Substitutions in a minibinder against a bacterial HEPN domain-containing protein

A phenylalanine on one of the target's helices is the most distinctive residue of this site, with side chains from two binder helices gathered around it. The target is a bacterial HEPN domain-containing protein, and the binder is a helical miniprotein of 83 residues.

Target sequence: MSSCRRGANSTATRPSRPRSSTRFSPAAGSFMDEPLLRLTREWLTKAAHDLQNARIVSAVSDGPLDTAIYHCQQAAEKSLKAWLVSQNLPVERTHDLTRLVTLAAARDVSFFDWEEAAGILTPYASAFRYPGLTADPLPTRAEFDEALKLAEGIHALVLGLLPDEAAP

Starting binder: MLTKKEALKRFYALLKEIFKVAKEVQARLGRDSPLAKEAAEVFLAGANAFLLVDKYGNAEDVERYARKTKEAFRSFLEKYKKQ

Backbone model:
Amino acid sequence: MSSCRRGANSTATRPSRPRSSTRFSPAAGSFMDEPLLRLTREWLTKAAHDLQNARIVSAVSDGPLDTAIYHCQQAAEKSLKAWLVSQNLPVERTHDLTRLVTLAAARDVSFFDWEEAAGILTPYASAFRYPGLTADPLPTRAEFDEALKLAEGIHALVLGLLPDEAAP
Amino acid sequence: MLTKKEALKRFYALLKEIFKVAKEVQARLGRDSPLAKEAAEVFLAGANAFLLVDKYGNAEDVERYARKTKEAFRSFLEKYKKQ
Repeated sequence: MSSCRRGANSTATRPSRPRSSTRFSPAAGSFMDEPLLRLTREWLTKAAHDLQNARIVSAVSDGPLDTAIYHCQQAAEKSLKAWLVSQNLPVERTHDLTRLVTLAAARDVSFFDWEEAAGILTPYASAFRYPGLTADPLPTRAEFDEALKLAEGIHALVLGLLPDEAAP
Repeated sequence: MLTKKEALKRFYALLKEIFKVAKEVQARLGRDSPLAKEAAEVFLAGANAFLLVDKYGNAEDVERYARKTKEAFRSFLEKYKKQ
């Protein structure tokens, strides 16, 4: 389906159709008003910075994986919020990625595939940030590697569903 | 009579159930099968209704749209069980 853009998209923030029969509707799924596009890009930029931080920290000898794995959860959260913004949906203040994925799927069924990943990542918002929350104070390398792969997957899904102009 | 918050919590729980079933149907029958598409559409309609009533509705609106969603889901399940 065509992803043609409507001209200026300068100040208009309303979608042309409040409810469409398809998520592929009149290039509408491919059109965002400039304010929504800018905000979407900002969320994706912050998600990309979280991924960058996770990679950098984890590559340092004895790097604190508790901090790095938190960035993995944050990257996924911000990627999902970017999707919600792009769809003109409310962005809840939540770290519950399964809720964000469920709501994201209201616009695209590809998100069905990511509920398990969301469940794995959600605890990392807090699990290693405070003493006494887990029996092991640090994640294993395997846990971190998995978290990074899943966060990268969610980020990539959102980028792939959006027009190139939304990319950081 | 439920508060809006309690009604939304129940509606969301229904959406999670529909989500799970839609994933199972898609996995079993393929994404392009008519039943998988129907399950996905039941979820999409319900999730969009949830977002609408969360933003603009009162408790009665939430309960009304939840009942409509539940009815659509039951209708789908009858078709699916006849496979």

That phenylalanine is F112, and the binder meets it with F19, A22 and K23 from helix 1 and F43 from helix 2. All structures are predicted, and every binding outcome is computed from them rather than measured. Each trial modifies the best design so far, the template, and is judged against it.

1. D54G, in helix 2, is predicted to make binding far looser. The aspartate sits near the like charge of target E92, yet removing it leaves no reliably modelled complex. That contact does not explain the loss; glycine may destabilize the helix.

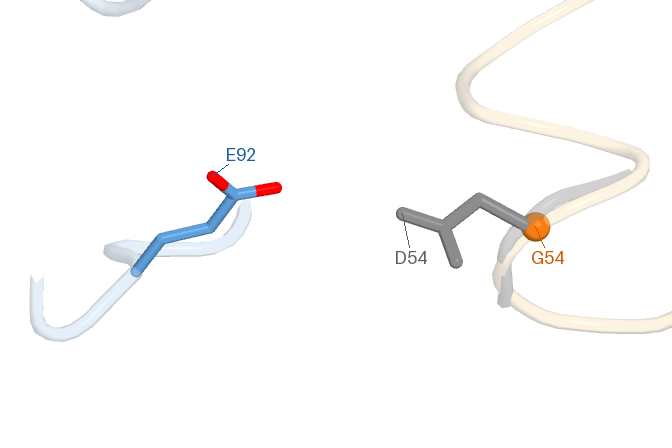
D54G beside target E92, with the old side chain in gray, the new residue in orange and the target in blue. Here and below, any dashes link polar atoms that lie close in one sampled model; the text follows the consensus of the predictions, so the two can differ.

2. L44Q is likely a wash. The helix 2 leucine rests against target A106 and V109. In a different pose, glutamine keeps A106 and hydrogen-bonds to the backbone of target R107, perhaps an even trade of nonpolar for polar contact. The template is unchanged.

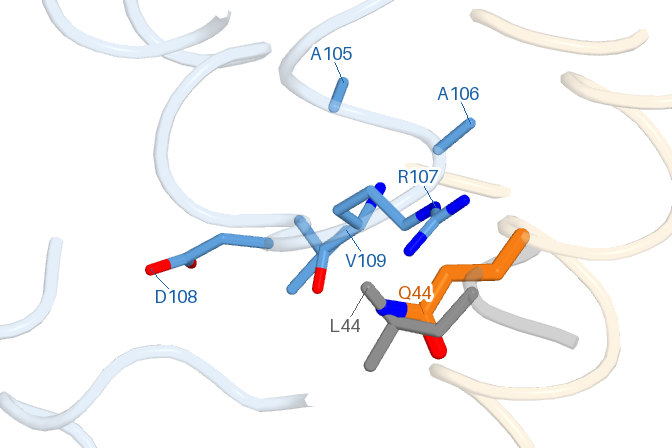
L44Q with target residues A105 through V109.

3. The binder carrying F19Y is predicted to fall far short of the template. F19 lies among target T102, A105, F112 and E115, and with tyrosine the binder finds no dependable placement. The added hydroxyl probably lacks room or a hydrogen-bonding partner.

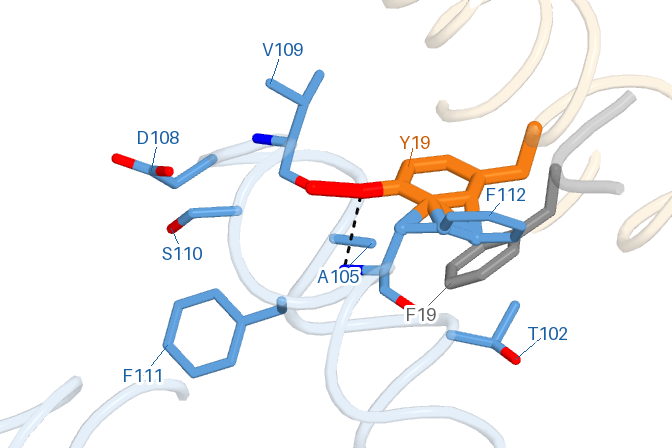
F19Y with target T102, A105, V109 and F112.

4. With F19Q, the modelled binder appears to bind far less tightly, and its position is again uncertain. Glutamine cannot offer the ring's broad nonpolar face to target A105 and F112. Taken with the tyrosine result, this suggests a patch that tolerates polar groups poorly, and F19 stays.

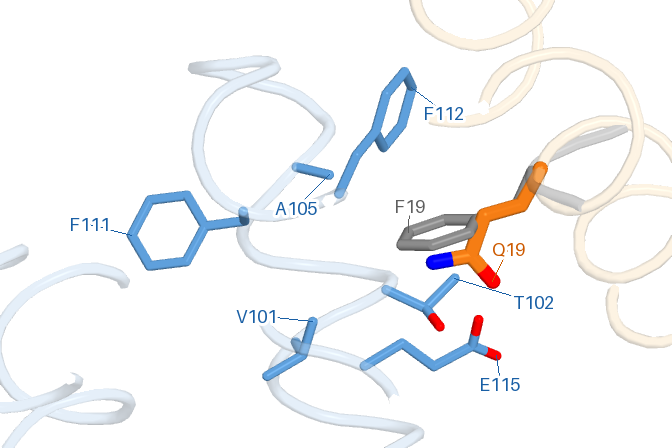
F19Q overlaid on the earlier pose, with target T102, A105, F112 and E115.

5. Under A47I/L51D, the interface is expected to become much weaker. In the template, A47 touches target A106, and L51 meets target L89 and P90; the variant has no convincing docked arrangement. Isoleucine may crowd a close approach, or aspartate may bury a charge against nonpolar side chains, but the effects cannot be separated.

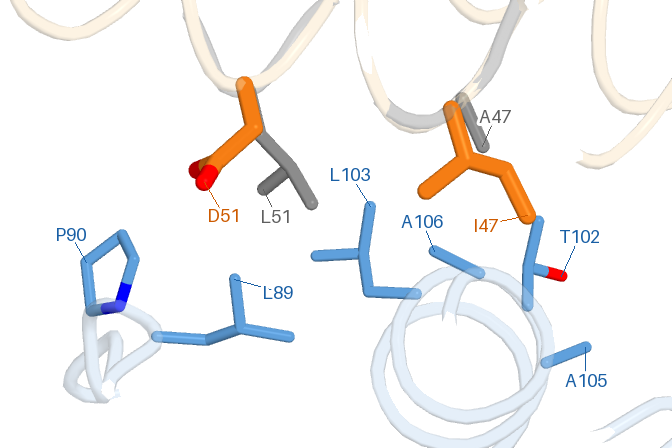
A47I/L51D overlaid on the earlier pose, with target L89, P90, L103 and A106.

6. For F43Y, the prediction is much looser binding. F43 shares target T102, A105 and F112 with the binder's F19, and here too tyrosine leaves the complex poorly defined. Burying a hydroxyl is presumably costly. The starting design remains the template.

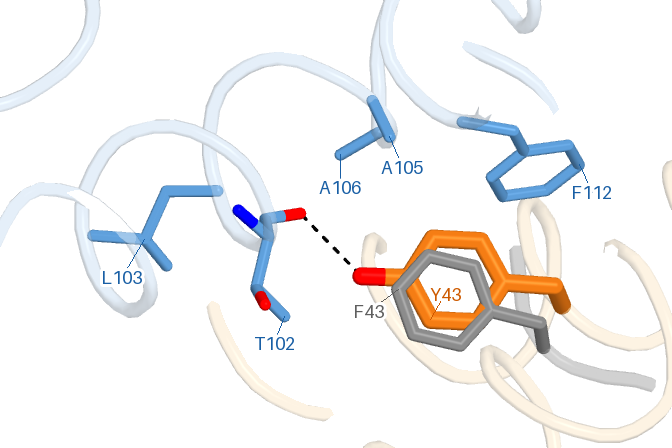
F43Y with target T102, A105 and F112.

7. L52Y is likely a large improvement, and it enters the template. Neither leucine nor tyrosine at this helix 2 position holds a consistent contact with the target in these models, so the contacts leave the gain unexplained.

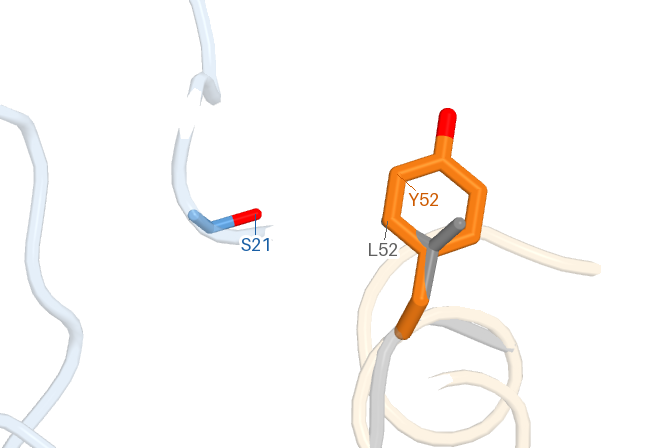
L52Y near target S21, with the old binder overlaid on the new pose.

8. The binder carrying F50Y/K68E outperforms the template in predicted binding, and both substitutions are kept. Y50 preserves the ring's contact with target L103 and adds a hydrogen bond to target R99 as the pose shifts. Position 68, in helix 3, engages the target steadily neither before nor after. The new bond is a plausible contributor, but either substitution could be responsible.

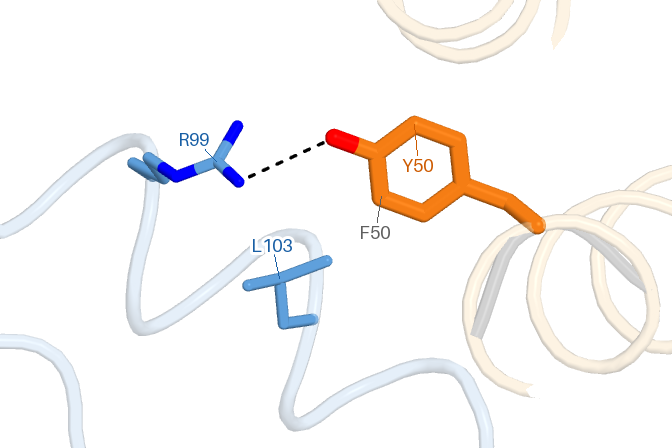
F50Y with target R99 and L103.

9. With K5S/Y52L, the binder appears to bind about as tightly in the model, and the template stands. Position 5, in helix 1, has no lasting target contact either way. Y52 by now rests on target P18; leucine gives that up, the pose moves, and binder N48 loses its packing against target F24. Surprisingly, tyrosine seems dispensable in this background, although K5S could be compensating.

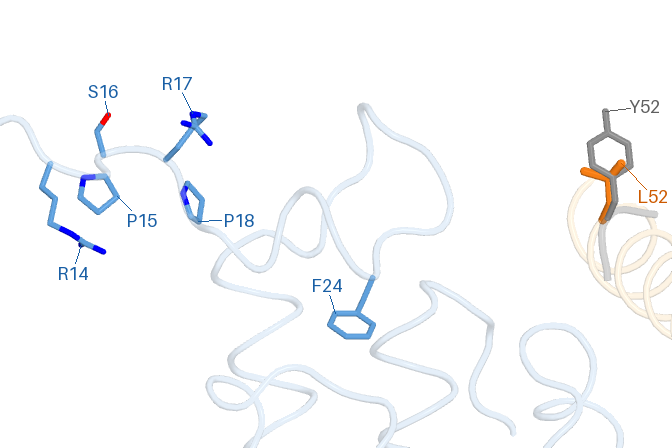
Y52L with target R14 through P18 and F24.

10. Under Y52M, the interface is expected to become neither stronger nor weaker. Methionine also lets go of target P18, and binder F19 loses contact with target A105. This single substitution is better evidence that the P18 contact adds little here. The template keeps Y52.

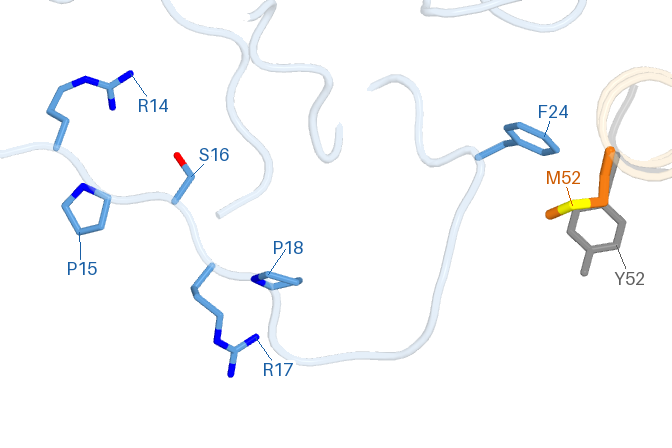
Y52M with target R14 through P18 and F24.

11. L44Q, made on the current template, is predicted to tighten binding and is carried forward. Where leucine meets target A106 and V109, glutamine lies against P26 and A106 and hydrogen-bonds to the backbone of A105. Binder Q26 also gains a hydrogen bond to target D113. The same substitution is neutral in trial 2, so its value probably depends on the pose and the surrounding sequence.

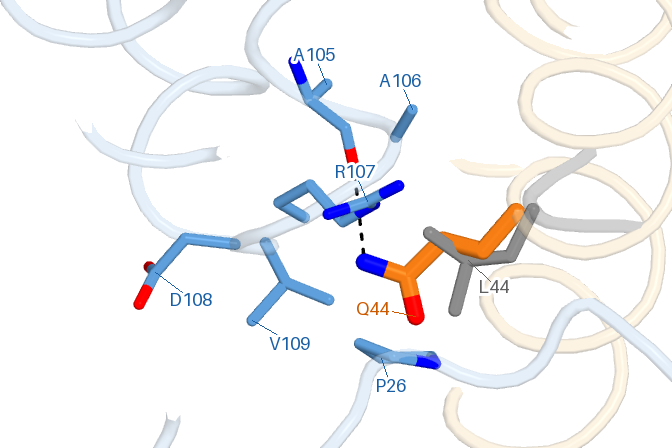
L44Q with target P26, A105, A106 and V109.

12. L51I likely makes no real difference and is not adopted. Isoleucine retains the leucine's contacts with target L89 and L103 and adds P90 in a shifted pose. Either aliphatic shape seems to suit this nonpolar patch.

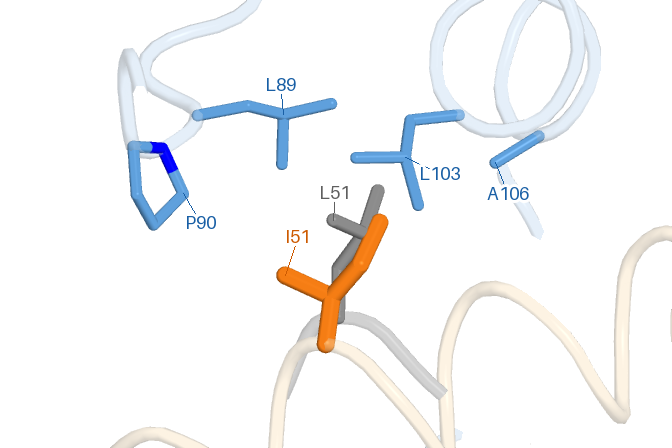
L51I with target L89, P90, L103 and A106.

13. The binder carrying Q26K roughly matches the template in computed binding. This helix 1 position exchanges a hydrogen bond to target D113 for a salt bridge, while binder R31 loses its own bridge to that aspartate. One positive partner seems simply to replace another, and Q26 is retained.

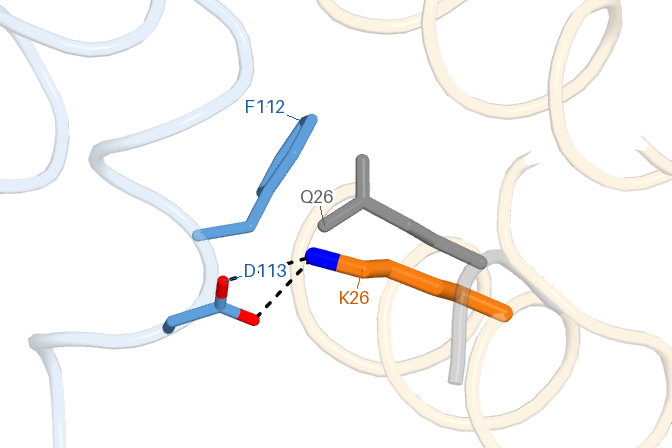
Q26K with target F112 and D113.

14. With Y50W, predicted binding is about as tight as before, so Y50 stays. Tryptophan still covers target L103 but makes no hydrogen bond to R99. That bond is evidently not essential, though the larger ring may make up for its loss.

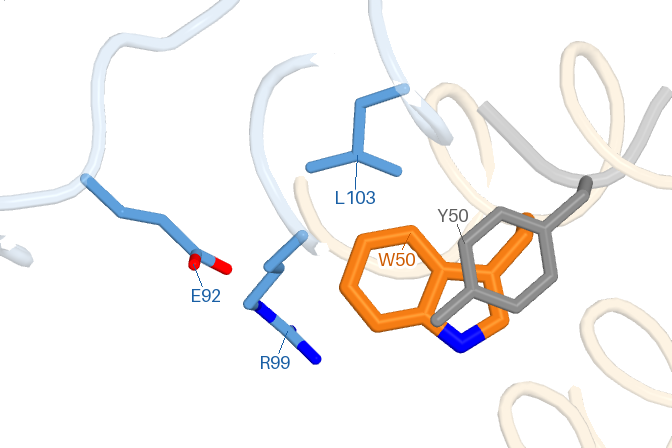
Y50W with target E92, R99 and L103.

15. Under R31K/A45S, the modelled interface is about equally strong, and neither substitution is kept. Lysine in the binder's loop maintains the salt bridge to target D113, although binder Q26 loses its hydrogen bond there. A45, in helix 2, only grazes target S21, T22 and F24, so little is presumably lost when serine makes no regular contact.

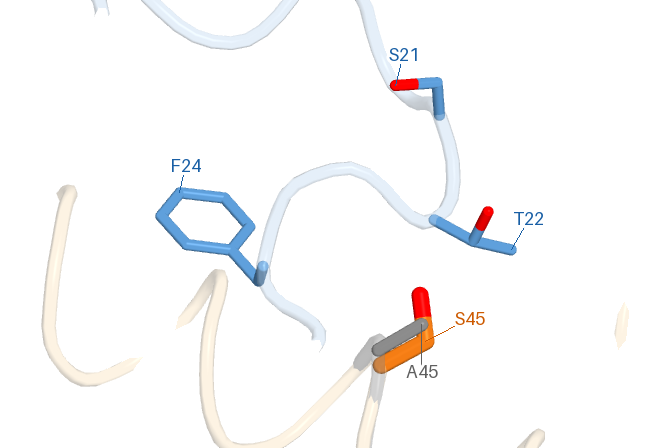
A45S with target S21, T22 and F24.

16. For A22R, computed binding is far looser, and the template keeps alanine. Its methyl group sits directly against target F112, and with arginine no trustworthy binding mode emerges. There is probably no space for a long, charged side chain so close to the ring.

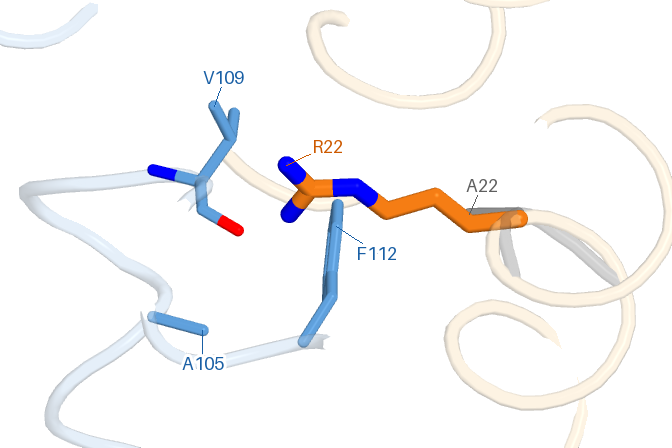
A22R overlaid on the earlier pose, with target A105, V109 and F112.

17. A45Q is likely a wash. Glutamine reaches far enough to lie against target T22 and F24, which alanine merely brushes. The fuller contact brings no predicted advantage, and A45 remains.

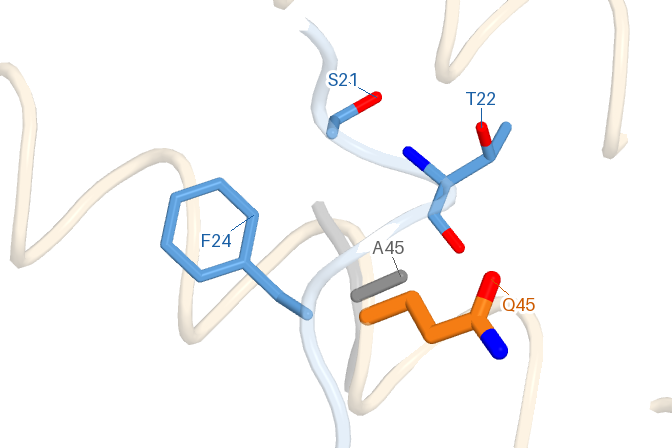
A45Q with target S21, T22 and F24.

The best design overall is the template from trial 11, carrying L44Q/F50Y/L52Y/K68E. Its interface is confidently modelled, and it is predicted to bind far better than the start.

Final binder: MLTKKEALKRFYALLKEIFKVAKEVQARLGRDSPLAKEAAEVFQAGANAYLYVDKYGNAEDVERYARETKEAFRSFLEKYKKQ

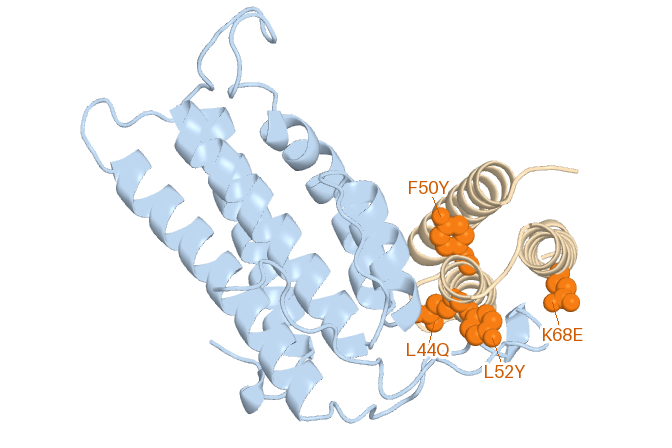
The final complex, with the target in pale blue, the binder in pale orange and L44Q/F50Y/L52Y/K68E as orange spheres.

The predictions favor a nonpolar core over target T102, A105 and F112, with phenylalanines at binder positions 19 and 43 and a small alanine at 22. Along helix 2, they support keeping A47 against target A106, leucine or isoleucine at 51 against target L89 and L103, and tyrosine or tryptophan at 50 over L103. The gain with Y50 cannot be separated from that with binder E68, which in the final model contacts target S20 and S21. Glutamine at 44 and tyrosine at 52 each help in one background and seem optional in another.

Around the core, binder K16 and K23 pair with target E115, though neither is tested, and target D113 accepts a salt bridge from arginine or lysine at 31 or lysine at 26. Binder position 45 is similarly tolerant. The changes the predictions warn against are polar groups at 19 or 43, a bulky charged residue at 22, glycine at 54, and the combination of isoleucine at 47 with aspartate at 51.